User: The target is a HicA family addiction module toxin from a Chloroflexota bacterium: MLISEARAVAKRDNRVDAMRRNPSSVRFDDLCRLLEDHGFTMRPHSGGSHRVFRHPQLADNLSIPERRPAVRAVYVKKALRAIDAIEEE

The starting binder is a nanobody, numbered sequentially along its chain: QVQLQESGGGLVQPGGSLRLSCAASGSISSRNVMGWYRQTPGNQRELVATINSGGETAYADSLKGRFTISRENAENTVYLQMNSLKPEDTAIYYCKYRDFITLTESTKYWGQGTQVTVSS

Structure prediction before any mutation:
């Protein structure tokens, strides 16, 4: 998703709302795609159970454990809070 | 407490270049993000570029290819190189410093702004 000012016509991200309502049913691939659409970059896998995301507006890594069939809700909520912290305006 | 000192603004002809500087001083932490925003009268401040302490950058899409943000961590200084300037780049440019307490919580500091005017 965009980090740019090209969002003059604001577009609500329904996936964020859906994941907030049901954080226990979020697939890892869907969460990764959401994060990347919001300007996060997934770092190359360097071992371990977590995938690391970076965003230029955050000082620290966002670390999310890969898990099937779904990411644990606490990490989905952490990712959504990280998206909320991104200043798009 | 962080203080920001902006410099490098001024009057320039279309097609010209300027380099803005912002030096941060005070209680500087390694967990910071610096950036540039700009504002024209009657409008909200808009993002221009950000850079974190690891050197990762982001730019507003409308400015791609013309502006470059960089930083010198030893001096806690961020720069904005602005090339191929157009009259629509005329604005007050503000330095912003975010000092992160947690992954998502930060304290935000703004500079006083520096005027950039591109004459038509």
């Amino acid at each position: 998703m965009l980090i740019s000012e090209a969002r003059a016509v604001a577009k609500r991200d329904n996936r964020v709302d859906a994941m907030r309502r049901n954080p226990s049913s979020v697939r890892f691939d869907d969460l990764c795609r959401l994060l990347e659409d919001h300007g996060f970059t997934m770092r190359p896998h360097s071992g371990g159970s977590h995938r690391v995301f970076r965003h230029p507006q955050l000082a620290d890594n966002l670390s999310i454990p890969e898990r099937r069939p779904a990411v644990r809700a606490v990490y989905v909520k952490k990712a959504l809070r990280a998206i909320d912290a991104i200043e798009e305006e | 407490q962080v203080q920001l000192q902006e410099s490098g603004g001024g009057l320039v002809q279309p097609g010209g270049s300027l380099r803005l500087s912002c030096a941060a001083s005070g209680s500087i932490s390694s967990r910071n993000v610096m950036g540039w925003y700009r504002q024209t009268p009657g409008n909200q401040r808009e993002l221009v570029a950000t850079i974190n302490s690891g050197g990762e950058t982001a730019y507003a899409d409308s400015l791609k290819g013309r502006f470059t943000i960089s930083r010198e961590n030893a001096e806690n200084t961020v720069y904005l190189q602005m090339n191929s300037l157009k009259p629509e780049d005329t604005a007050i440019y503000y330095c912003k410093y975010r000092d992160f307490i947690t992954l998502t919580e930060s304290t935000k500091y703004w500079g006083q702004g520096t005027q950039v005017t591109v004459s038509s």

Where do they meet?

Advisor: On the target's R54 to L62 stretch, mostly loop, and the helical face carrying K78, R81, A82 and A85. Binder R31 and E56 form salt bridges with target D60 and R54, while binder K96, R98 and K108 pair with target E87. Every structure and outcome here is computed, with no experiment behind it. Each step is compared with the parent, the best design so far.

User: Is the interaction likely to be reinforced by R98G with T102I?

Advisor: No, likely badly undermined. R98 in CDR3 pairs with target E87 and hydrogen-bonds to the backbone of target A85, which glycine cannot reproduce. T102 has no steady contact to lose. The variant finds no reliable pose, so the start remains the parent.

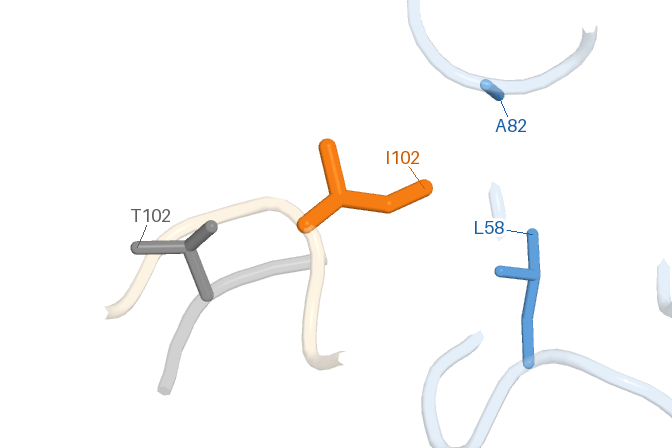
T102I overlaid on the parent's pose near target L58 and A82, with the old side chain gray, the new one orange and target residues blue. The close-ups each come from a single predicted structure, whose polar contacts are dashed; a bond that most other predictions lack is treated as absent in the text.

User: Is Y59L with R98W an upgrade?

Advisor: No, a large predicted downgrade, with no dependable pose. Y59 in CDR2 makes no lasting contact. Tryptophan offers bulk but no charge for target E87, so losing the arginine is again the suspect.

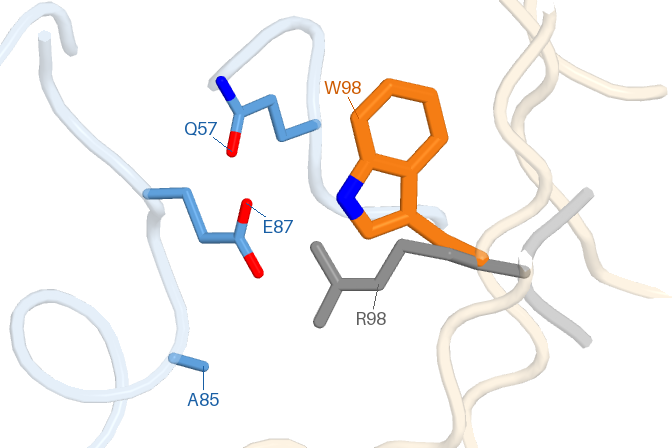
R98W beside target Q57, A85 and E87.

User: Does V33A with A58F help or hurt?

Advisor: It hurts, in the prediction. V33 in CDR1 rests against target Q57, L58 and A59, whereas alanine only grazes Q57. Phenylalanine in CDR2 extends its position's contact from target P56 to H55 and Q57 too, perhaps not enough to offset the lost valine packing.

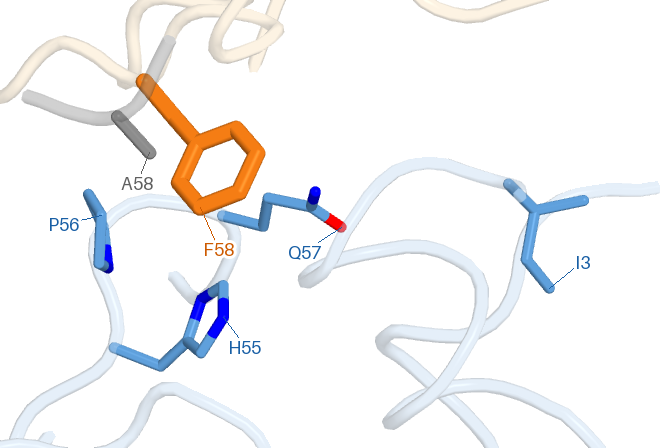
A58F with target I3, H55, P56 and Q57.

User: Is R31H with R98T a gain-of-affinity change?

Advisor: No, it reduces predicted affinity. Histidine in CDR1 turns the salt bridge to target D60 into a hydrogen bond, and threonine keeps none of R98's contacts. Binder K108 also loses target E87. Weaker charge pairing probably explains the drop.

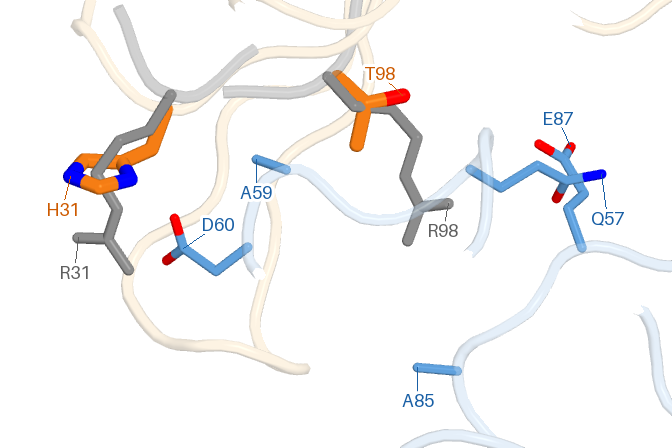
R31H and R98T among target Q57, A59, D60, A85 and E87.

User: Claim: the L103Y, T104V variant and the parent bind about equally. True or false?

Advisor: False; the variant is predicted to bind better and becomes the parent. In CDR3, leucine touches target D60, L62 and K78. Tyrosine trades L62 for A82 and adds a hydrogen bond to K78's backbone. Valine gives up threonine's contact with target R81 but keeps A82 and A85, small nonpolar residues that plausibly suit it. Either replacement could drive the gain.

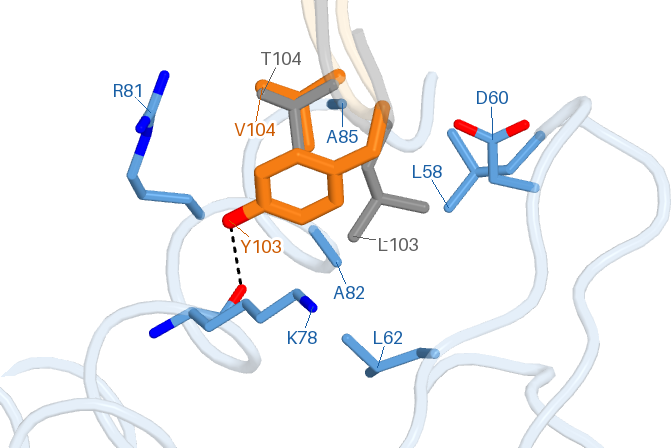
L103Y and T104V with target L58, D60, L62, K78, R81, A82 and A85.

User: Are E56D and T57Q likely to reinforce the interaction?

Advisor: Yes, likely reinforced, and both carry forward. The shorter aspartate in CDR2 keeps the salt bridge to target R54 and now also contacts target P56. Binder position 57 only brushes that proline, before and after. Binder T50 gains contact with it, while K96 loses target E87. A snugger fit around the proline may be the benefit.

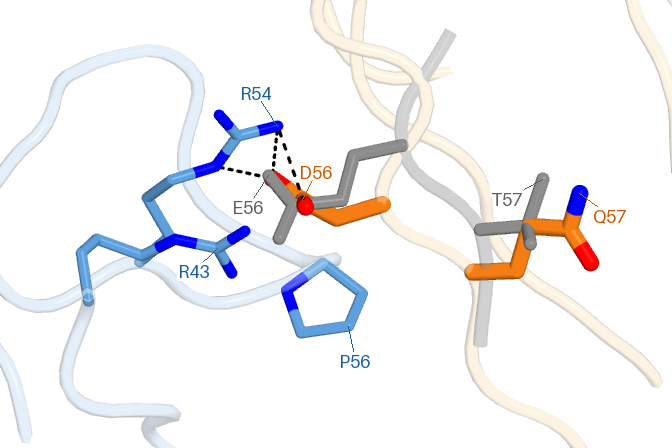
E56D and T57Q near target R43, R54 and P56.

User: Would R31P with I51P be an upgrade?

Advisor: No, a steep predicted downgrade, without a credible pose. Proline cannot supply R31's salt bridge to target D60. I51 in CDR2 hardly meets the target, but proline there might distort the binder's backbone.

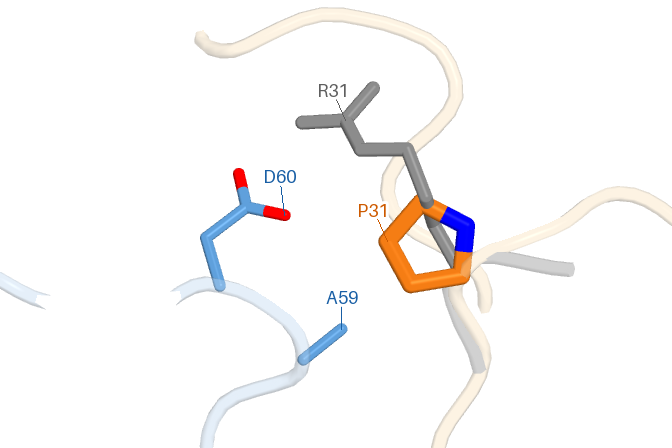
R31P overlaid on the parent's pose by target A59 and D60.

User: Do N32E and F100Y help or hurt?

Advisor: They are predicted to hurt badly. Position 32 in CDR1 skims target A59 either way. Tyrosine in CDR3 retains phenylalanine's packing on target L58 and A59 and hydrogen-bonds to the backbone of target Q57, while binder R98 loses the bond it has to that backbone in the parent. Binder Y37 and K96 regain target E87. These contacts do not explain so large a fall.

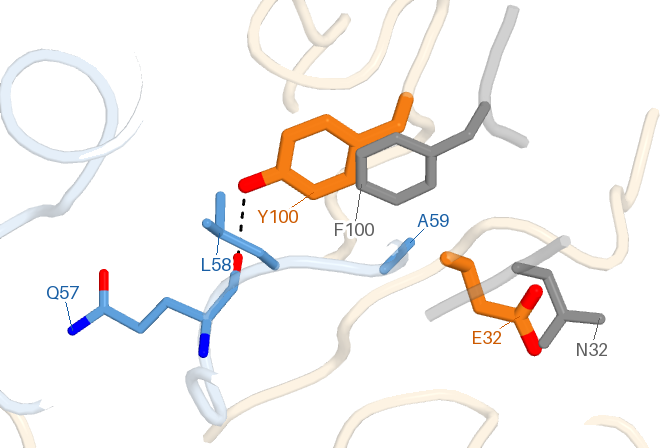
F100Y and N32E beside target Q57, L58 and A59.

User: Do R31N and E105P bring a gain of affinity?

Advisor: No, predicted affinity falls sharply, and no pose is trustworthy. Asparagine lacks the charge and reach that R31 offers target D60. E105 only grazes target R81, though proline could reshape CDR3.

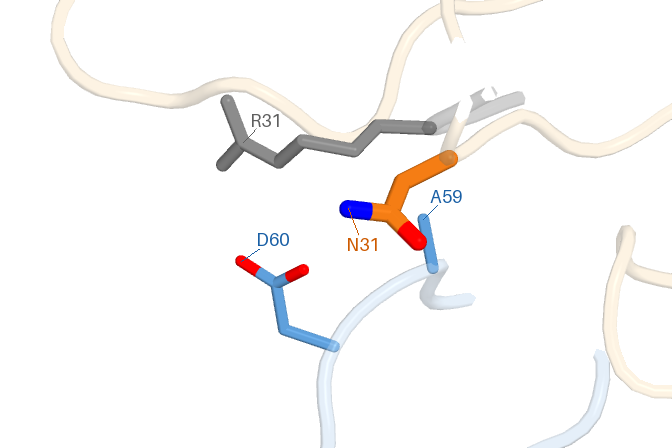
R31N overlaid on the parent's pose near target A59 and D60.

User: True or false: G54D with T102R binds about as well as the parent?

Advisor: False; it is expected to bind far worse, with no settled pose. Binder G54 in CDR2 hydrogen-bonds through its backbone to target R54. Aspartate looks like a natural partner for arginine, but the turn may need glycine's flexibility. T102 barely reaches target D60, and its replacement could also be responsible.

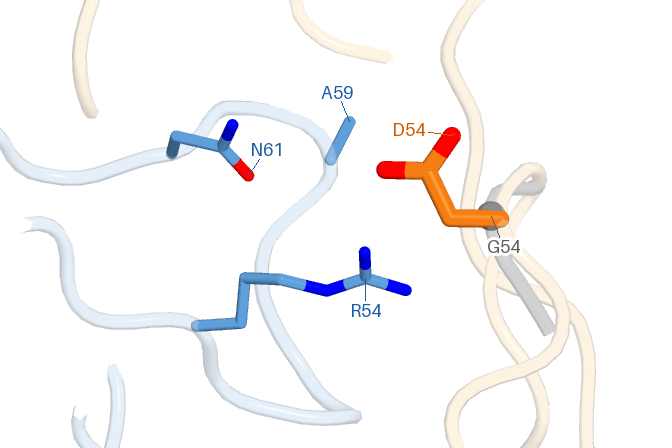
G54D overlaid on the parent's pose with target R54, A59 and N61.

User: Is the interaction likely to be reinforced by T50W and N52T?

Advisor: No, likely severely undermined, with no convincing pose. Both CDR2 residues lie against target P56, and N52 hydrogen-bonds to the backbone of target H55 and L58. Tryptophan may crowd the proline, and threonine may be unable to make both bonds.

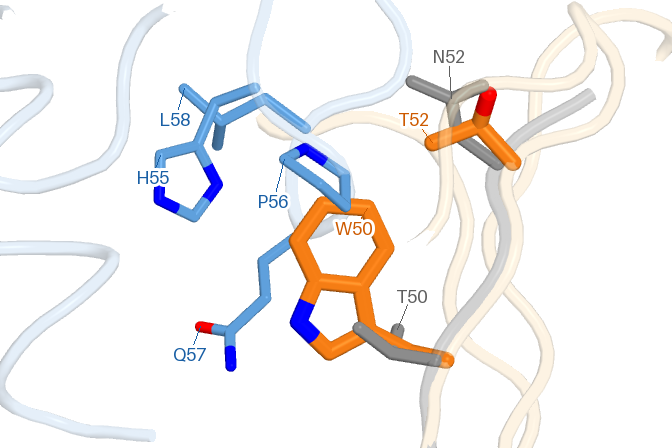
T50W and N52T overlaid on the parent's pose by target H55, P56, Q57 and L58.

User: Is R98Y with Y103F an upgrade?

Advisor: No, a major predicted downgrade, in a different pose. Y98 lies against target L58 and A85, without arginine's bond to the backbone of target Q57. F103 merely brushes target R81, losing tyrosine's packing on D60 and K78 and its bond to K78's backbone. Those two bonds may help position the binder.

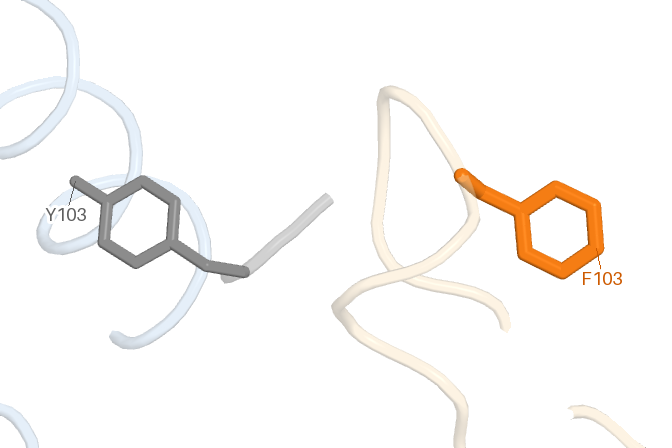
Y103F, with the parent overlaid on the variant's pose and no target residue close enough to draw.

User: Does T50V with A58L help or hurt?

Advisor: It is predicted to help, and this variant becomes the parent. Valine keeps threonine's contact with target P56 and adds target Q57. The new leucine, like alanine, rests on that proline. Binder R98 gains a further hydrogen bond to target Q57, while V33 loses target A59. Modest nonpolar side chains seem to suit the proline ring, though their contributions cannot be separated.

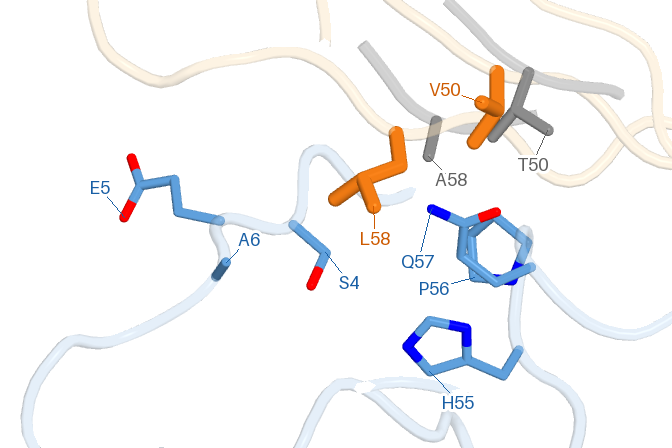
A58L and T50V with target S4, E5, A6, H55, P56 and Q57.

User: Is N52S with Q57L a gain-of-affinity change?

Advisor: No, it greatly reduces predicted affinity and leaves the pose uncertain. Binder Q57 scarcely touches target P56, so suspicion falls on serine, probably too short to match N52's bonds to the backbone of target H55 and L58.

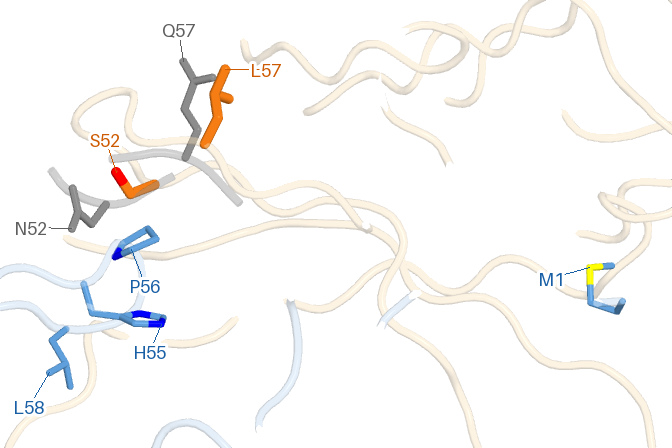
N52S and Q57L near target M1, H55, P56 and L58.

User: Claim: the R31Y, F100I variant and the parent bind about equally. True or false?

Advisor: False; it is modelled as binding far worse, with no reliable pose. Tyrosine cannot form R31's salt bridge with target D60, and branched isoleucine may cover target L58 and A59 less well than a flat ring.

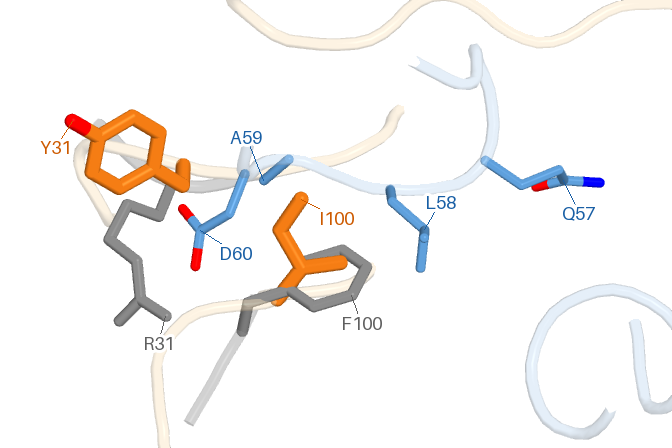
F100I and R31Y overlaid on the parent's pose by target Q57, L58, A59 and D60.

User: Are V50R and F100I likely to reinforce the interaction?

Advisor: No, likely heavily undermined, again without a dependable pose. Arginine puts a long, charged side chain where valine fits against target P56 and Q57. The ring over target L58 and A59 goes too, so either could be the cause.

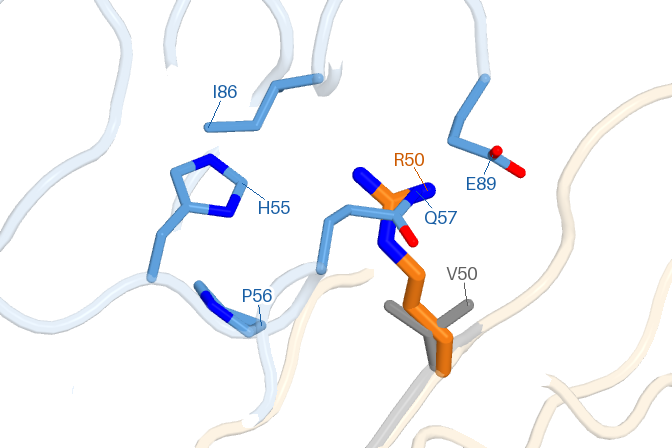
V50R overlaid on the parent's pose with target H55, P56, Q57, I86 and E89.

User: Is I51R with N52D an upgrade?

Advisor: No, a large predicted downgrade, with no clear pose. Aspartate matches asparagine's size but cannot donate hydrogen bonds, which may matter at the backbone of target H55 and L58. I51 barely meets target P56, yet arginine there could disturb the binder's own packing.

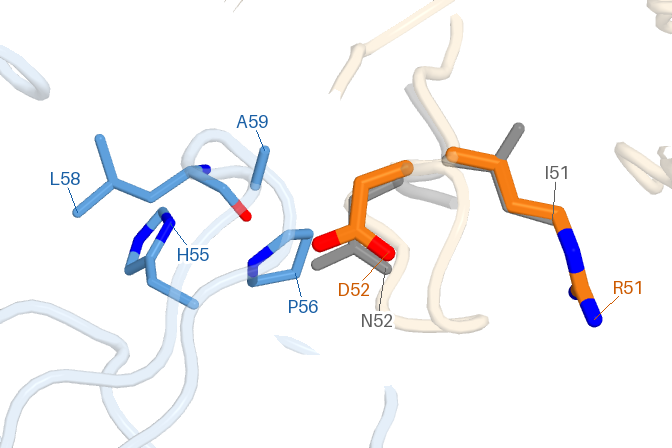
N52D and I51R overlaid on the parent's pose near target H55, P56, L58 and A59.

User: Do R98G and Y103H help or hurt?

Advisor: They hurt greatly in the prediction, and the pose shifts. Glycine loses R98's hydrogen bonds to target Q57 and its salt bridge, which in this parent is with target E89. Histidine still touches target K78, but loses tyrosine's bond to its backbone and the packing on target L62. Binder F100 and V104 also shed contacts, suggesting CDR3 loosens.

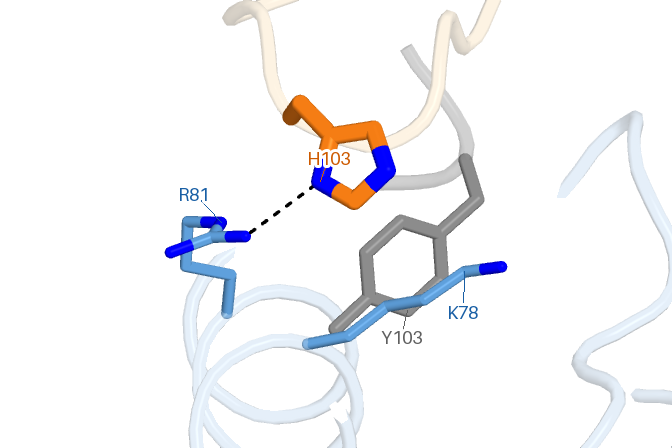
Y103H by target K78 and R81, with the parent overlaid on the variant's pose.

User: Which design is best overall?

Advisor: The one carrying T50V, E56D, T57Q, A58L, L103Y and T104V. It has a confidently modelled interface and is predicted to bind far better than the start.

Its sequence is: QVQLQESGGGLVQPGGSLRLSCAASGSISSRNVMGWYRQTPGNQRELVAVINSGGDQLYADSLKGRFTISRENAENTVYLQMNSLKPEDTAIYYCKYRDFITYVESTKYWGQGTQVTVSS

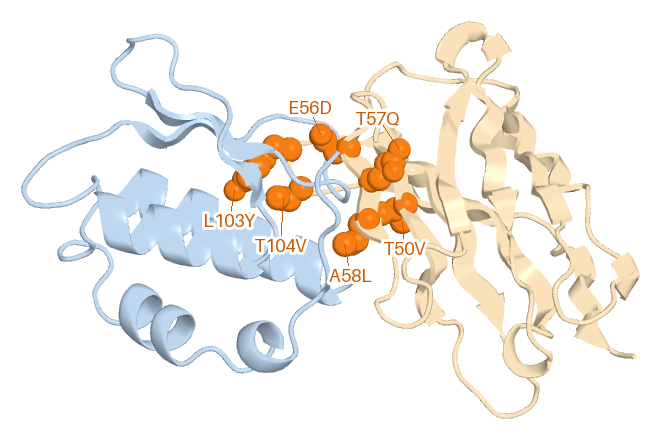
The final complex, with the target pale blue, the binder pale orange and side chains that differ from the start as orange spheres.

User: What does this target want from a binder?

Advisor: Replacements come in pairs, so preferences at single positions are inferences. The predictions favor complementary charges: binder R31 for target D60, D56 for target R54, and K96, R98 and K108 for the target's acidic tail, at E89 in the best design.

Along the target's loop, they favor nonpolar cover from binder V33, V50, L58 and F100, with N52 hydrogen-bonding to the backbone. On the target's helix, they favor binder Y103 bonded to K78's backbone and V104 against R81, A82 and A85.

They argue against replacing binder R31, N52, R98 or F100, since every variant that does so fares worse. Also best avoided are bulky or charged side chains at binder position 50, shrinking V33, losing G54 and putting prolines in the binding loops.